# Fitting a nanobody to a DUF6176 family protein

This site on a DUF6176 family protein from Lactobacillaceae mixes aromatic and aliphatic side chains with amides and carboxylates. A binder has to cover the nonpolar patches while replacing the hydrogen bonds that neighbouring polar groups would otherwise make to water.

Target: MLELEGFPIFSNKIEKAKDWMAFLKTNQKAVNRTLINENMVSEQIFSLTINNTFYLCWYSQQTKPSQPVQQSTDPVDIKHVQFWNECVDNSKPTLKFKLENSFTPT

Starting nanobody: QVQLVESGGGLVQPGGSLRLSCVDSRSSSDYYFKNWYRQAPGKERELVAALIIGGYTDYADSVKGRFTISRDNAKNTVYLQMRDLKPEDTAVYYCNLRKYKSSEPAPWGQGTQVTVSS

A model of the two together, with the target as the first chain:
Amino acid sequence: MLELEGFPIFSNKIEKAKDWMAFLKTNQKAVNRTLINENMVSEQIFSLTINNTFYLCWYSQQTKPSQPVQQSTDPVDIKHVQFWNECVDNSKPTLKFKLENSFTPT
Amino acid sequence: QVQLVESGGGLVQPGGSLRLSCVDSRSSSDYYFKNWYRQAPGKERELVAALIIGGYTDYADSVKGRFTISRDNAKNTVYLQMRDLKPEDTAVYYCNLRKYKSSEPAPWGQGTQVTVSS
């Protein structure tokens, strides 16, 4: 199952969001371990700005419905969730994407 | 719609204490982050306290050691205990509940005014 969704970032938290992305990169081994526990095959994070709103967009593939990260005790997940809660502006709509086609040459 | 109700604000002297309350049925759910924000006139709204997963809390540097976030699930209530209040804490305080990676709207309530002056 492939998912893509963009989350708007508070205008005053863009630098904190960059710290967040650097944190994930620095802790890649721990992040990959948590993705396995969340039934994730892969996860890529993209950024873009539209109409002066900065977004972080998750593109992910999972083997089954994701397990809630909210139930994790892993320190990497705790810090990740702290960044998300601080940075993401839920007062603005997310960017939603509909998967129209998927092709895999095998 | 919005079920969230903030209360407990008021006028207080510097060094005083107040406890803010936020009543919402979602506050008893571990899947909702519980946040307190504040907004002073002419300033952007800022996060001051959060209760996230596993009982972990997060505080703005300006309030660390003075403010404590907590909840009472039986009363569907989130609290912000404020101690050693300073004039710079004067603001409208907002409670906000939201889920990780959810597009569910998290609209702002009316807030509760806290005024710290001698």

All structures and effects on binding were computed, not measured, and reflect how a predictive model judged the interface. Numbering is sequential along each chain, and the parent sequence means the best design at the time of each trial.

## The CDR2 and CDR3 contacts

Trial 1, I53R/D58N, left computed binding about the same and was not kept. Binder Ile53 had rested against target Gln70, Ile78 and Val81, whereas arginine only grazed Val69 and Gln71. Binder Asn58 removed a negative charge near target Glu86, so reduced repulsion may have offset lost packing.

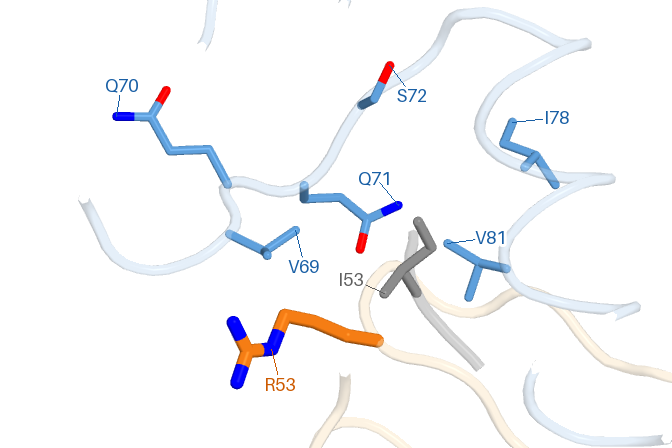
I53R near target Gln70, Ile78 and Val81, with the old side chain gray, the new one orange and target residues blue. Here and below, any dashes link polar atoms that lie close in one sampled model; the text counts only contacts that most of the models share.

Trial 2, I52S/Y56H/Y100V, ranked far worse. Binder Ile52 had covered target Val81, Gln82 and Asn85, and binder Tyr56 had met Ile78. The nanobody's Tyr100 had sat among target Val69, Gln70, His80, Val81 and Trp84, hydrogen bonding to His80. The variant could not be placed reliably, and no single substitution could be blamed.

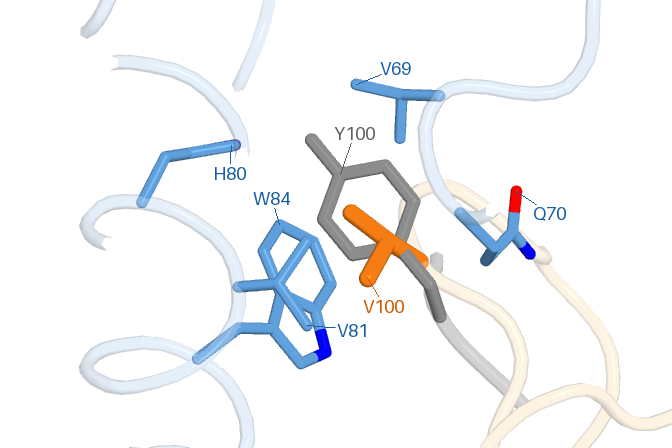
Y100V among target Val69, His80, Val81 and Trp84.

In trial 3, K101F had a neutral predicted effect, and lysine stayed. Binder Lys101 had formed a salt bridge with target Glu43 and lain against Phe7 and Trp58. Phenylalanine met target Trp58 and Trp84 instead, suggesting that aromatic packing could compensate for the charge pair.

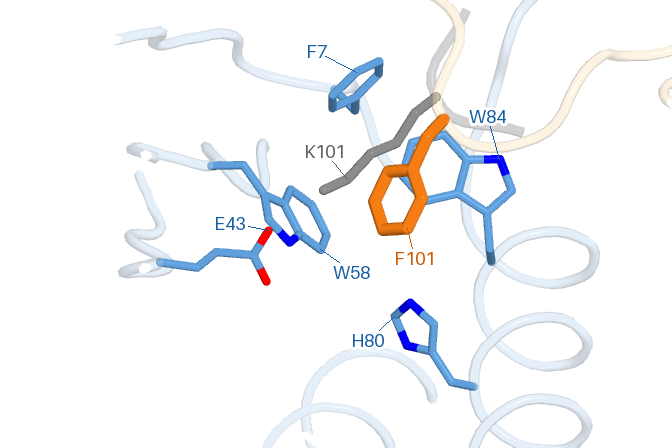
K101F beside target Phe7, Glu43, Trp58 and Trp84.

With A50S/A106S in trial 4, the modelled interface improved, and both entered the parent sequence. Binder residue 50 still brushed target Asn85, and residue 106 still lay against target Asn90. Small hydroxyls plausibly suited these amide neighbours, but the unchanged contacts did not explain the gain.

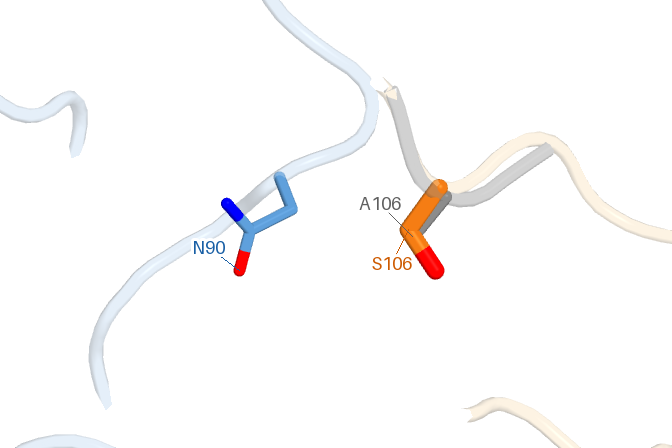
A106S next to target Asn90.

## Around the target's Trp84 helix and Asn90 loop

Trial 5 introduced R98G/S106G, and computed binding went down sharply. Binder Arg98 had hydrogen bonded to target Asn90 and the Val88 backbone, while Gly98 hardly reached Asn90. Binder Gly106 made a main-chain hydrogen bond to that asparagine, but the lost arginine bonds and a looser CDR3 probably outweighed it.

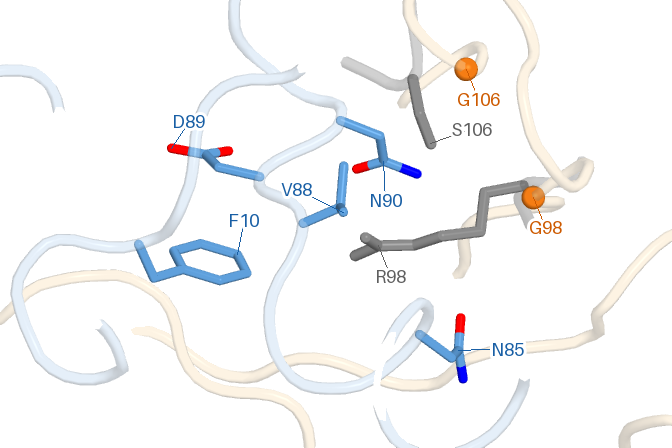
R98G/S106G with target Asn85, Val88 and Asn90.

For Y100D in trial 6, the predicted effect was strongly negative. The binder lost the ring that contacted target Val69, His80, Val81 and Trp84, and no dependable binding geometry emerged. A short carboxylate would probably fill this largely nonpolar spot poorly and be costly to strip of water.

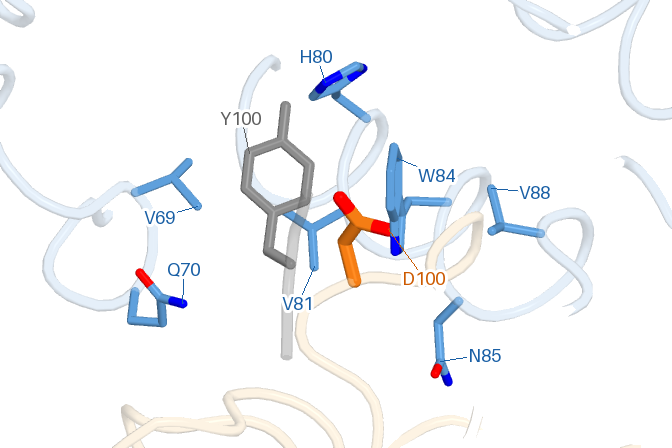
Y100D laid onto the parent's pose, among target Val69, His80, Val81 and Trp84.

Trial 7, I52V, ranked worse. The binder's isoleucine had spanned target Val81, Gln82 and Asn85, but valine only skimmed Asn85. Both are branched hydrophobes, so reach was the likely difference.

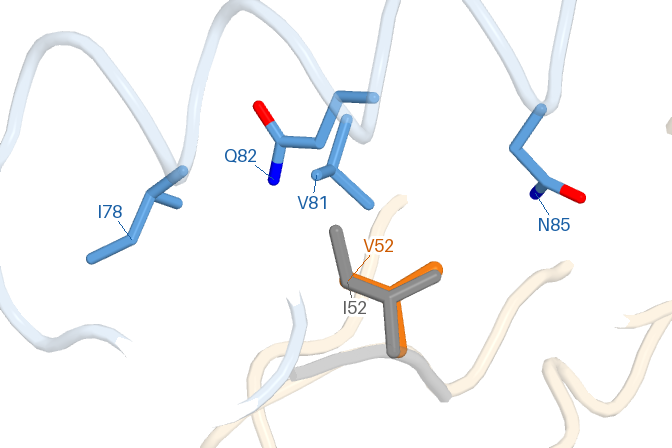
I52V facing target Val81, Gln82 and Asn85.

After R98K in trial 8, computed binding went up, and lysine was carried forward. It gave up arginine's hydrogen bond to target Asn90 but bonded to the backbones of Asn85 and Val88, lying against Asn85 and Asn90. Its compact ammonium group may have fitted those carbonyls better. Binder Ser50 also gained a hydrogen bond to target Asn85, and binder Tyr37 reached target Phe10.

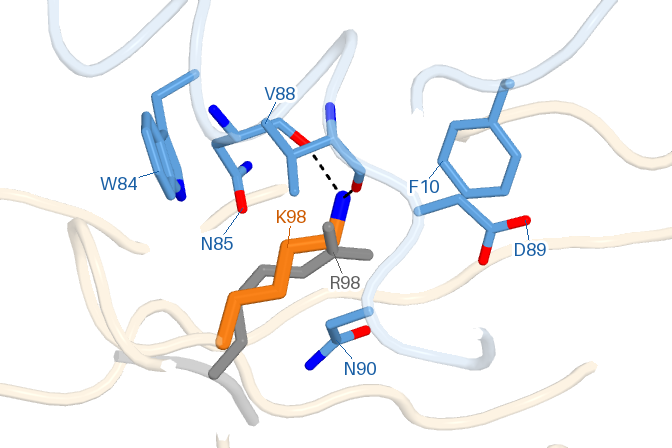
R98K beside target Asn85, Val88 and Asn90.

## CDR1 and CDR2 near target Gln70

The predicted effect of Y31L in trial 9 was negative. Binder Tyr31 had leaned on target Pro68, and leucine shifted to Gln70. Losing the proline contact may have been the cost in this background.

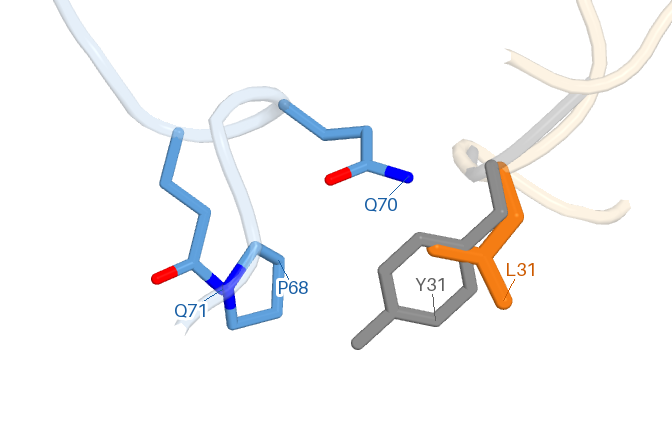
Y31L near target Pro68, Gln70 and Gln71.

With N35K/I53L in trial 10, the modelled interface deteriorated severely. Binder Asn35 had hydrogen bonded to target Asn85, and binder Ile53 had contacted Gln70, Gln71 and Val81. A long, charged lysine may have disrupted the amide pairing, but the pose was uncertain and the substitutions were not separated.

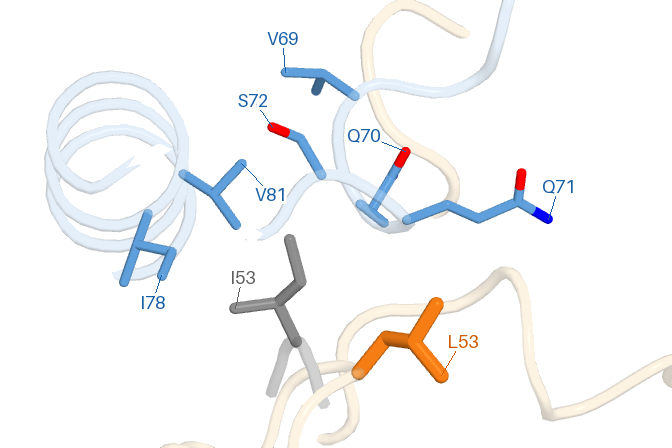
I53L with target Gln70, Gln71 and Val81.

Trial 11, I53R alone, ranked level with the parent sequence and was not retained. Arginine hydrogen bonded to the target backbone at Gln70, Gln71 and Ser72 but surrendered isoleucine's contact with Val81, apparently an even trade.

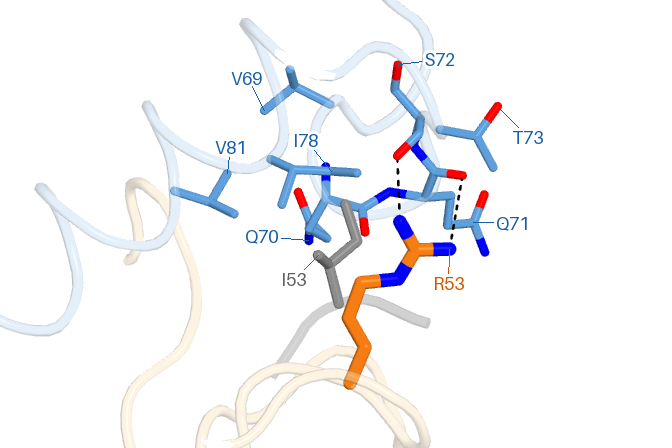
I53R alongside target Gln70, Gln71 and Ser72.

## CDR1 and CDR3 at the target's aromatic patch

Trial 12 combined Y31F/Y100L/S103T, and computed binding fell steeply. Binder Phe31 held no lasting contact, and Thr103 only grazed target Glu5, Thr94 and Lys96. Binder Leu100 kept target Trp84 but lost tyrosine's other partners, including the His80 hydrogen bond. Any of these losses could have contributed.

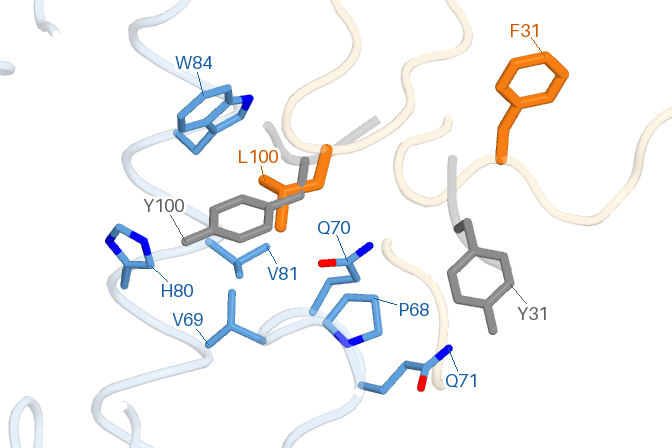
Y31F/Y100L with target Pro68, His80 and Trp84.

F33Y/N35F/S106D, in trial 13, ranked much worse. Binder Phe33 had covered target Gln70, Val81 and Asn85, while binder Asn35 and Ser106 had bonded to target Asn85 and Asn90, respectively. Crowding around Asn85 was plausible, though there was no trustworthy pose to confirm it.

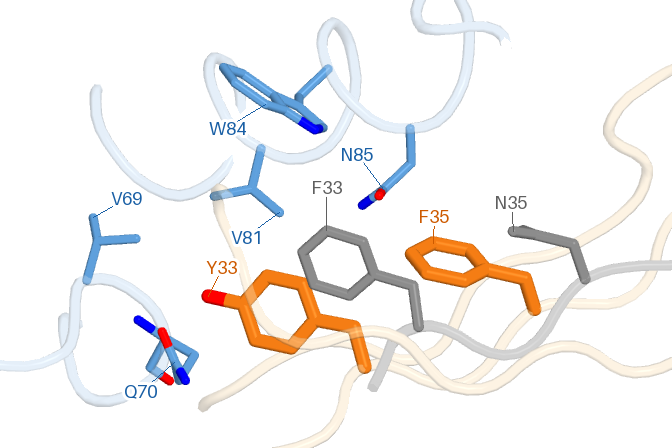
F33Y/N35F around target Val81, Trp84 and Asn85.

In trial 14, Y100L/P107T had a large negative predicted effect. Binder Leu100 touched target Val81 and Trp84 but missed Val69 and His80. Binder Thr107 lost proline's faint contact with target Ser91, and neighbouring Trp108 lost its Ser91 hydrogen bond and its packing against target Phe10. Both substitutions may therefore have hurt.

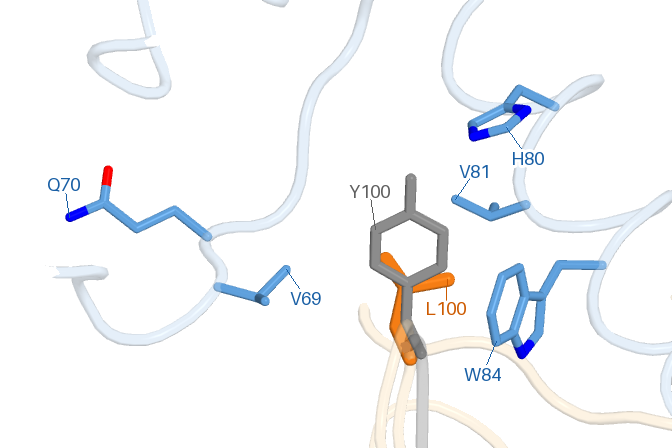
Y100L among target Val69, His80, Val81 and Trp84.

Trial 15 made K101I/P105Y, and the modelled interface deteriorated greatly. Binder Lys101 had paired with target Glu43 and lain against Trp58 and Trp84, whereas binder Pro105 had scarcely met Asn90. The variant's placement was unreliable. Isoleucine offered neither a charge nor an aromatic ring, but removing proline could also have reshaped CDR3.

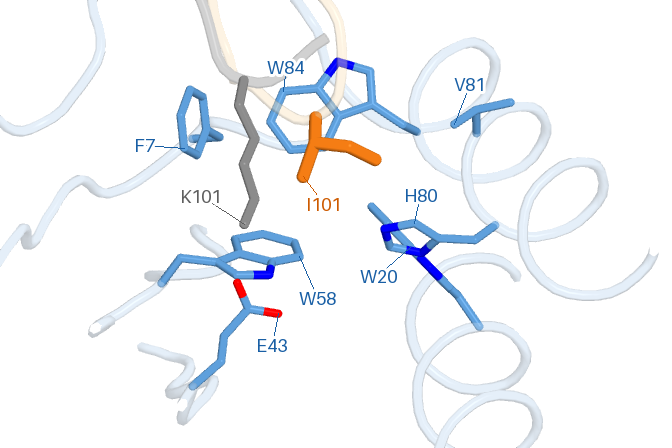
K101I laid onto the parent's pose, near target Glu43, Trp58 and Trp84.

## The loops flanking the site

For Y31L/I53R/S102E in trial 16, the predicted effect was positive, and all three joined the parent sequence. Binder Leu31 now contacted target Pro68 and Gln71, with a backbone hydrogen bond to Gln70. Binder Arg53 only skimmed target Gln70 through Thr73, and Glu102 stayed marginal, near target Phe7 and Thr94. Since Y31L alone had ranked worse and I53R alone level, either S102E or the combination presumably made the difference.

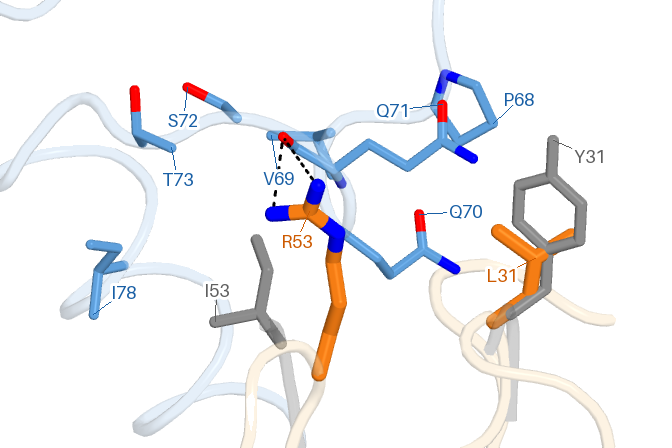
Y31L/I53R beside target Pro68, Gln70, Gln71 and Ser72.

S106G in trial 17 sent computed binding far down. The main-chain bond to target Asn90 survived, but hydrogen bonds from binder Ser50 to target Asn85 and binder Trp108 to target Ser91 disappeared, as did binder Tyr100's contact with Gln70. Glycine's flexibility may have unsettled the wider interface.

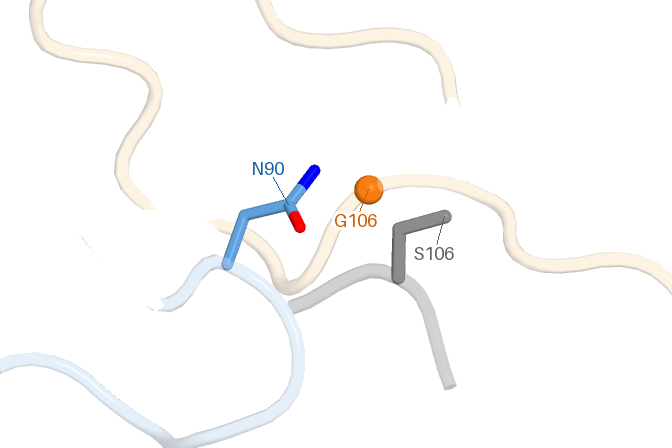
S106G next to target Asn90.

Trial 18, L97K/P107W, ranked far worse. Binder Leu97 had made a backbone hydrogen bond to target Asn90, and Pro107 had brushed target Ser91. Neither replacement kept a stable contact, and binder Trp108 came away from target Phe10, perhaps because the base of CDR3 had shifted.

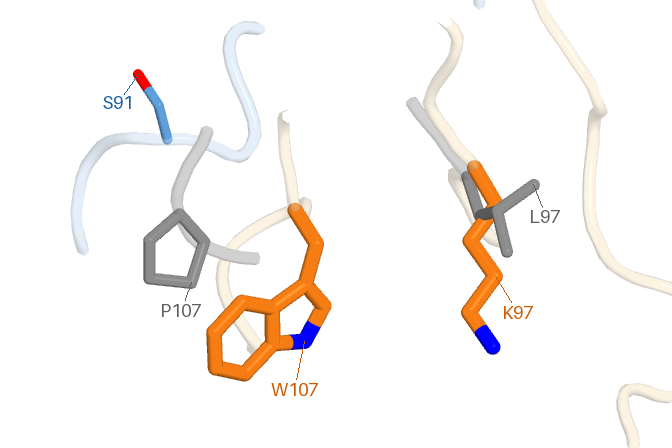
L97K/P107W near target Ser91.

## The whole interface

The best design carried Y31L/A50S/I53R/R98K/S102E/A106S. It ranked far better than the start, and its interface was predicted with confidence.

Final nanobody: QVQLVESGGGLVQPGGSLRLSCVDSRSSSDLYFKNWYRQAPGKERELVASLIRGGYTDYADSVKGRFTISRDNAKNTVYLQMRDLKPEDTAVYYCNLKKYKESEPSPWGQGTQVTVSS

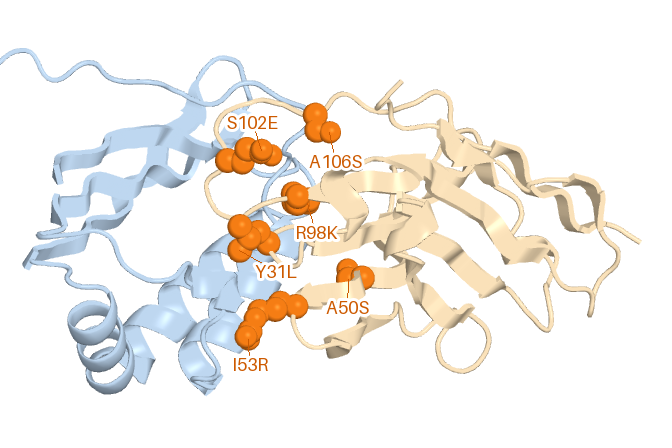
The final complex, with the target pale blue, the binder pale orange and side chains that differ from the start as orange spheres.

The predictions favored tyrosine at binder position 100, against target Trp84 and bonded to His80, and lysine at 98 for the target backbone at Asn85 and Val88. Binder Phe33, Asn35 and Ser50 surrounded target Asn85, while Leu97, Ser106 and Trp108 held the target's Asn90 and Ser91. Binder position 52 preferred isoleucine to valine, 101 accepted lysine or phenylalanine, and 53 accepted isoleucine or arginine. Leu31 was favored only together with Arg53 and Glu102.

The clearest things to avoid, by these predictions, were aspartate at binder position 100, glycine at 106 and a shorter side chain at 52. Aliphatic residues at 100, bulky ones at 35 and replacement of the CDR3 prolines also accompanied large predicted losses, although always alongside other substitutions.